# Side-chain replacements in a minibinder against Gluconobacter FliT

A histidine, flanked by methionine and alanine side chains, marked the largely helical site on the target, the flagellar protein FliT from Gluconobacter. An 86-residue minibinder covered this site with its second and third helices. All structures were modeled, so every effect on binding should be read as a prediction rather than a measurement.

Target sequence: MAQVELAVLLEGMAMQYAKAFSECRRLEAILLDACCQKEGTSLQGLDVLMQELEQMSVLCHRLSMQSDVQGVQISDRAIEHLTLSHLRGVLRGRPIASYAAGADVELF

Starting binder sequence: DELKEEIERLFEEGFATFRYWIKKVGEEDKPLAIFGYNALAEFEDLYLEYIEKENPEEELKKLLRRLEFFMSNFTSEFEEIAARNQ

Each design introduced one replacement into the template, the best binder up to that point, and was compared with it.

## A39S

Ala39, in binder helix 2, rested against target His61. When A39S was introduced, the complex was predicted to be far weaker, and the template kept alanine. The variant could not be placed reliably on the target, so its contacts were unknown. Possibly the snug space beside His61 could not accommodate a hydroxyl stripped of its water.

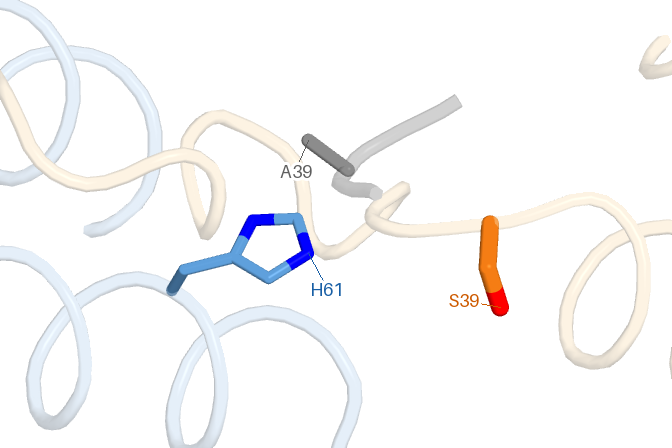
A39S near target His61, with the variant superposed on the earlier pose, the old side chain in gray, the new one in orange and target residues in blue. Each close-up shows one of several predicted models, with close polar atoms joined by dashes; the discussion ignores those that don't recur across predictions.

## N73Y

Asn73, in binder helix 3, touched target Met15 and Ile96. The N73Y variant showed a large gain in predicted affinity and became the template. Tyrosine lay against target Met15, Gln16 and Val90, and formed hydrogen bonds with Gln16 and the Met15 backbone. Its ring probably covered this largely nonpolar patch better than a small amide could. Elsewhere, binder Glu42 lost its salt bridge to target Arg62.

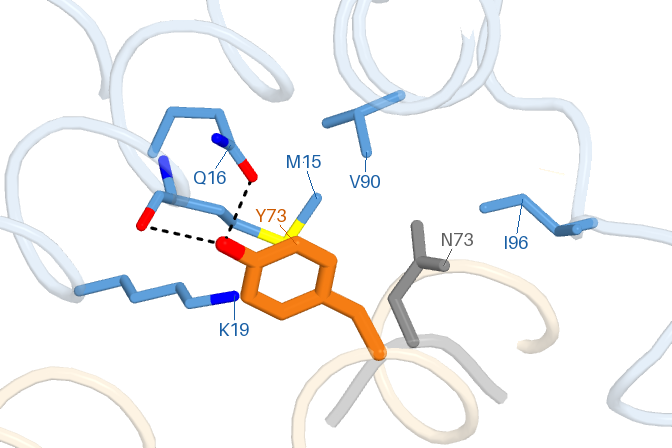
N73Y with target Met15, Gln16, Lys19, Val90 and Ile96.

## L32Y

Leu32, in binder helix 2, contacted target Ala18 and Ser22. Versus the template, L32Y was predicted to bind about equally well, and it was not adopted. Tyrosine kept both neighbors and reached target Lys19, but packing between binder Phe35 and target His61, and between binder Tyr73 and target Gln16, was lost. These changes may have canceled out.

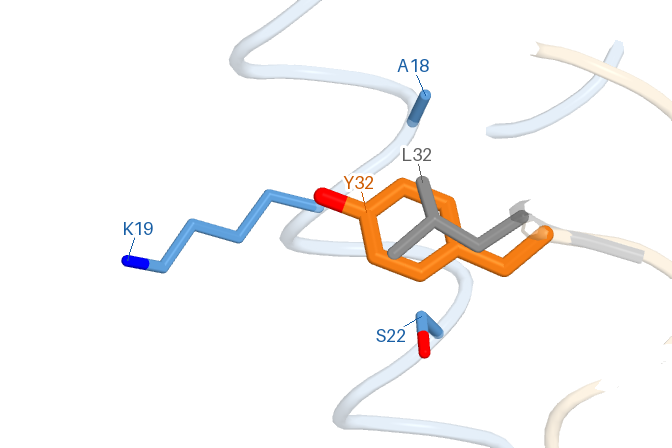
L32Y with target Ala18, Lys19 and Ser22.

## E42D

Glu42, in binder helix 2, leaned on target His61 and hydrogen-bonded to it. Carrying E42D, the binder was expected to attach more firmly, and this design became the template. Aspartate preserved the hydrogen bond and touched target Met65, while binder Ala39 and Leu46 lost contact with target His61 and Met65, respectively. The shorter side chain may have held its carboxylate at the histidine with less loss of flexibility.

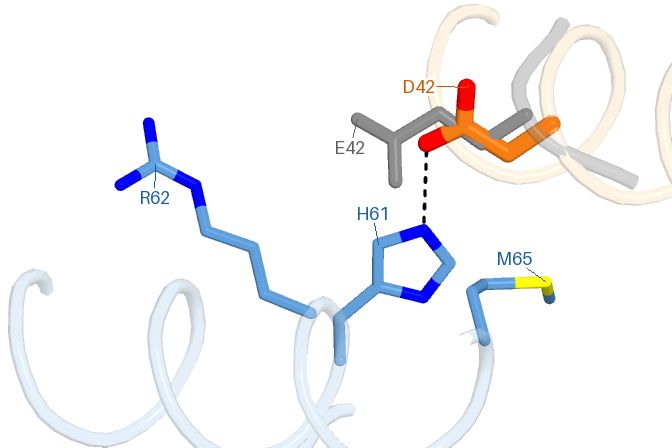
E42D with target His61, Arg62 and Met65.

## F69N

Phe69, in binder helix 3, nestled among target Met15, Val90 and the loop residues Gly93, Arg94 and Pro95. The predicted effect of F69N was to weaken the interaction, so phenylalanine stayed. Asparagine reached only Gly93, which suggested that it was too small and polar to fill the space between helices and loop.

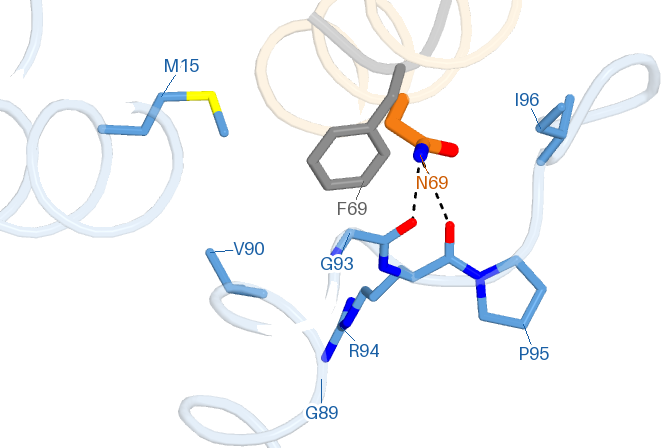
F69N with target Met15, Val90, Gly93, Arg94 and Pro95.

## L46R

Leu46, in binder helix 2, lay against target Gln70. With L46R in place, the modeled complex was weaker, and the replacement was dropped. Arginine hydrogen-bonded to the backbone of target Met65, but the packing against Gln70 disappeared, as did the hydrogen bond from binder Tyr50 to that residue. The new bond apparently did not repay these losses.

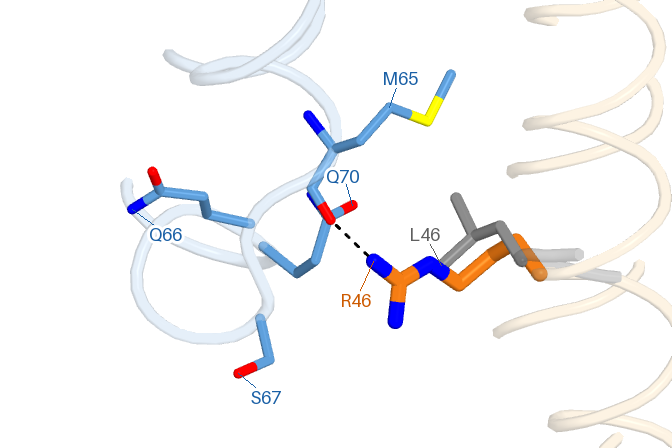
L46R with target Met65, Gln66, Ser67 and Gln70.

## R84E

Arg84, in binder helix 3, formed a salt bridge with target Glu23 while touching the like-charged target Arg26. The R84E variant roughly kept the template's predicted affinity and was not carried forward. Glutamate only grazed Arg26. With both an acid and a base nearby, either charge may have met a balance of attraction and repulsion.

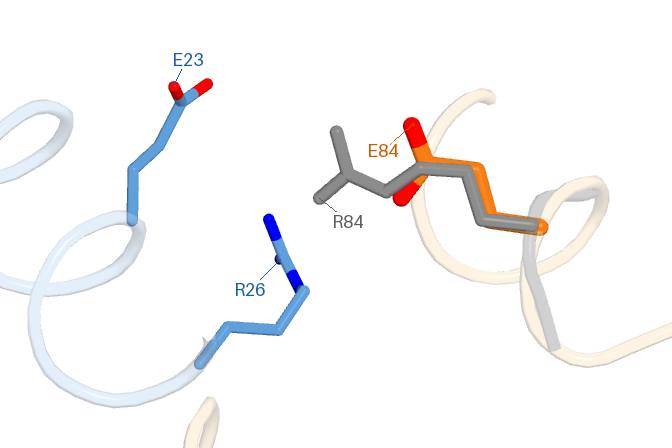
R84E with target Glu23 and Arg26.

## E27L

Glu27, in binder helix 2, made a backbone hydrogen bond to target Arg25. Compared with the template, E27L was computed to bind about as well, and glutamate was retained. Leucine made the same bond, consistent with a main-chain contact that depended little on the side chain.

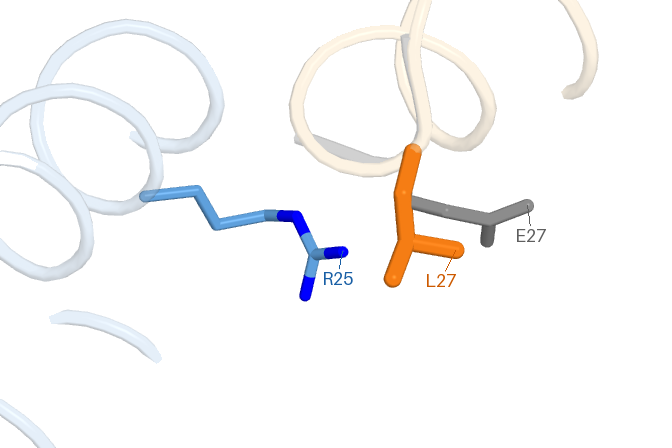
E27L with target Arg25.

## E77Q

Glu77, in binder helix 3, lay along target Lys19 in a salt bridge, close to the like-charged target Glu23. With E77Q, the binder was predicted to hold on with similar firmness, and the template stood. Glutamine still touched Lys19. Removing the charge probably gave up an attraction and relieved a repulsion of comparable size.

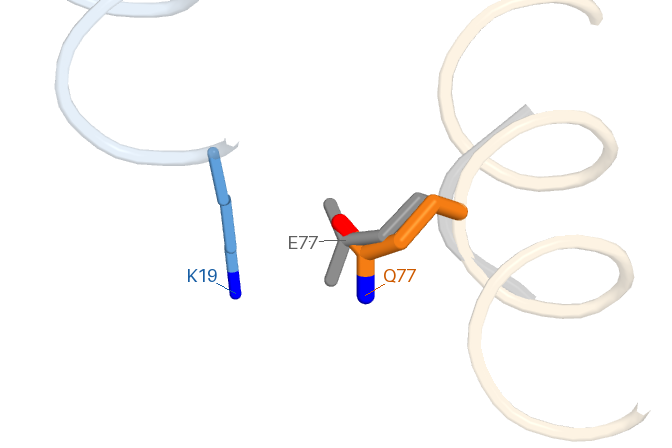
E77Q with target Lys19.

## F43M

Phe43, in binder helix 2, contacted target Glu11 and Met65. F43M left the predicted interaction essentially alone and was not kept. Methionine retained the Met65 contact but not the one with Glu11, and binder Glu28 gained a backbone hydrogen bond to target Ser22. A flexible nonpolar side chain appeared to be sufficient here.

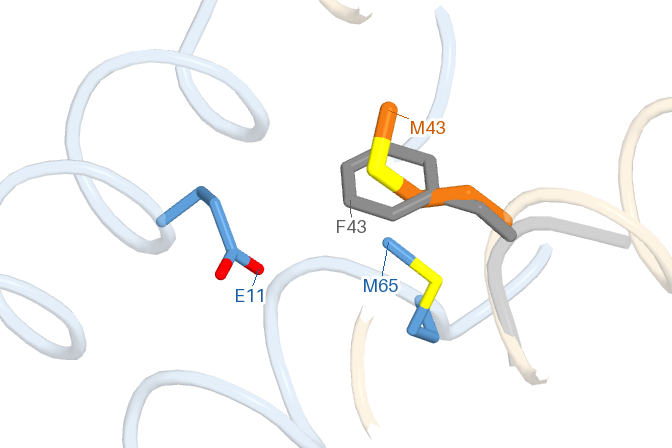
F43M with target Glu11 and Met65.

## E28K

Glu28, in binder helix 2, touched target Arg25, Arg26 and Ala29, and its backbone hydrogen-bonded to Arg25. When E28K was introduced, the complex was predicted to be about as tight, and the template was unchanged. Lysine kept the backbone bond and the Arg26 contact, although binder Asp29 lost its hydrogen bond to target Ser22 and binder Pro31 parted from target Phe21. The contacts did not explain why these losses and a positive charge beside arginines were tolerated.

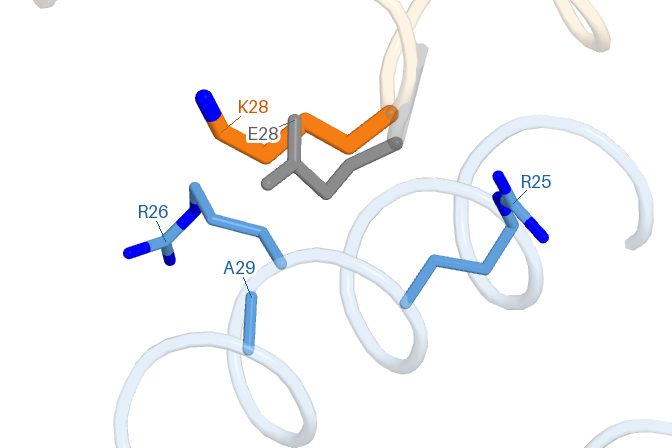
E28K with target Arg25, Arg26 and Ala29.

## R84S

Binder Arg84, paired with target Glu23 and adjacent to target Arg26, was next shortened to serine. The R84S variant had much the same computed affinity as the template and was not adopted. Serine made no persistent contact with the target. Together with R84E, this implied that the position contributed little overall.

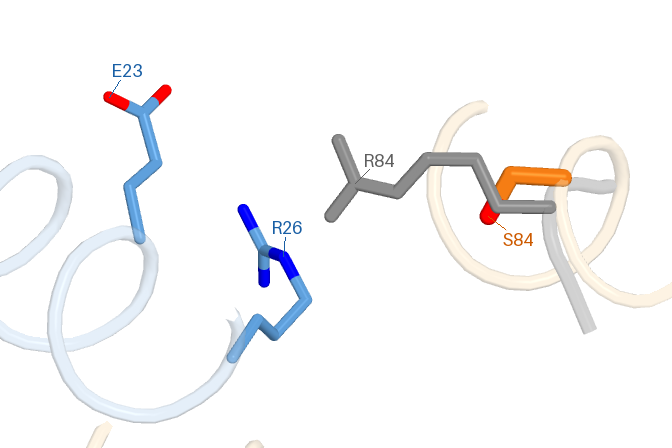
R84S with target Glu23 and Arg26.

## F69M

Binder Phe69 spanned target Met15, Val90 and the loop from Gly93 to Pro95. Relative to the template, F69M was predicted to bind worse and was set aside. Methionine reached all the same residues, and binder Ser72 gained contacts with target Pro95 and Ile96, while binder Leu46 lost target Gln70. A flexible chain presumably fitted this surface less well than a flat, rigid ring, despite having the same neighbors.

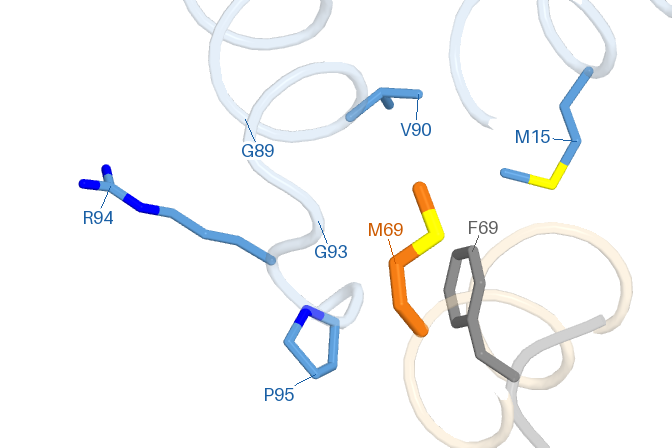
F69M with target Met15, Val90, Gly93, Arg94 and Pro95.

## Y73F

Binder Tyr73 covered target Met15, Gln16 and Val90, with hydrogen bonds to Gln16 and the Met15 backbone. Bearing Y73F, the binder was expected to attach about as firmly, and tyrosine remained in the template. Phenylalanine touched target Met15, Lys19 and Val90 without those hydrogen bonds. The ring, more than the hydroxyl, therefore seemed to account for tyrosine's advantage over asparagine.

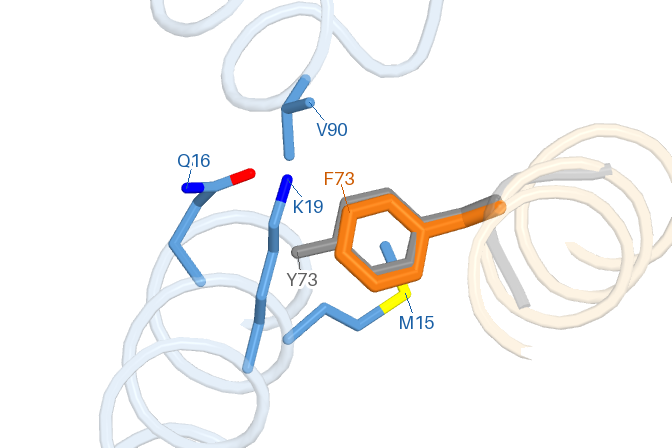
Y73F with target Met15, Gln16, Lys19 and Val90.

## Y73R

The same binder tyrosine, seated on target Met15, Gln16 and Val90, was then exchanged for arginine. Y73R greatly weakened the predicted interaction and was discarded. Arginine contacted target Met15, Val90 and Ile96, but binder Leu46 and Tyr50 lost their contacts with target Gln70, and binder Lys62 no longer lay against target Glu5. A charged group probably suited this nonpolar patch poorly and may have shifted the binder as a whole.

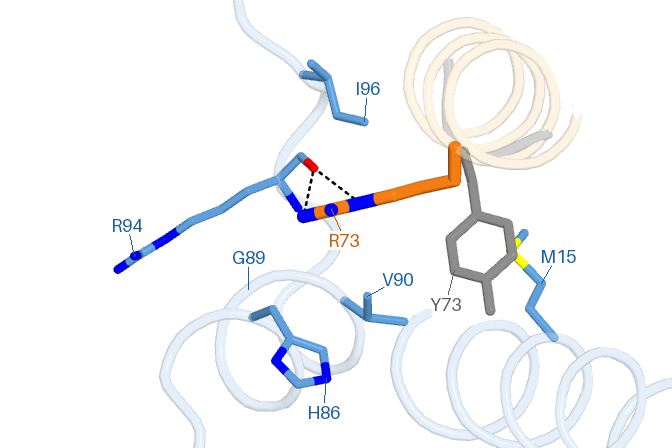
Y73R with target Met15, His86, Val90, Arg94 and Ile96, with the old binder superposed on the new pose.

## F69Y

The ring of binder Phe69 sat against target Met15, Val90, Gly93, Arg94 and Pro95. On introduction of F69Y, the predicted strength of the complex was little different, and phenylalanine was kept. Tyrosine touched the same residues. Given the asparagine and methionine variants, the position appeared to favor an aromatic ring, with or without a hydroxyl.

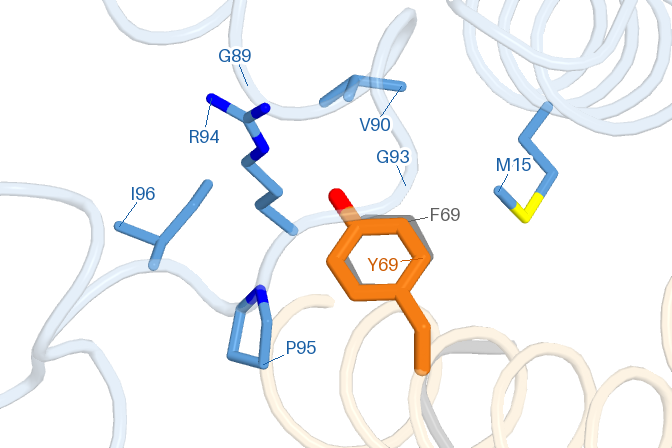
F69Y with target Met15, Val90, Gly93, Arg94 and Pro95.

## E42D/N73Y and the preferences of the site

The best design overall carried E42D/N73Y and was predicted to bind far better than the starting binder.

Final binder sequence: DELKEEIERLFEEGFATFRYWIKKVGEEDKPLAIFGYNALADFEDLYLEYIEKENPEEELKKLLRRLEFFMSYFTSEFEEIAARNQ

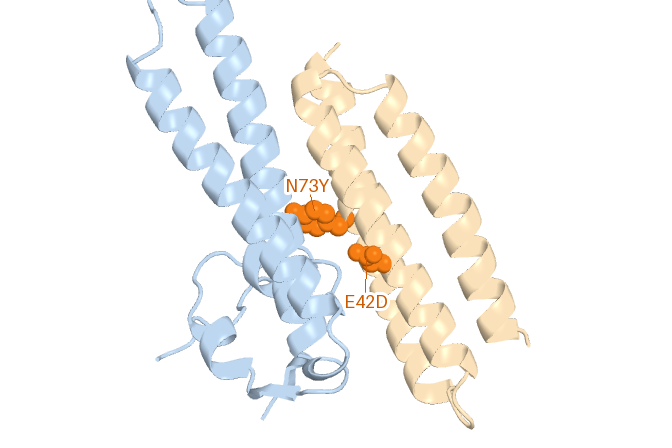
The final complex, with the target in pale blue, the binder in pale orange and the E42D/N73Y side chains as orange spheres.

The predictions favored aromatic rings at binder positions 69 and 73, over the surface formed by target Met15, Val90 and the adjoining loop. Phenylalanine or tyrosine served at either position. Near target His61, they favored alanine at binder position 39 and aspartate over glutamate at 42, while leucine at 46 suited the region around target Gln70. Binder Phe35, Phe70 and Phe74 also touched target Met15, but their contributions were not tested.

Binder positions 32 and 43 accepted the other bulky side chains tried, and the charge changes at 27, 28, 77 and 84 made little predicted difference, even where a salt bridge was lost. The choices to avoid, according to the predictions, were serine at 39, arginine at 46, asparagine or methionine at 69, and asparagine or arginine at 73.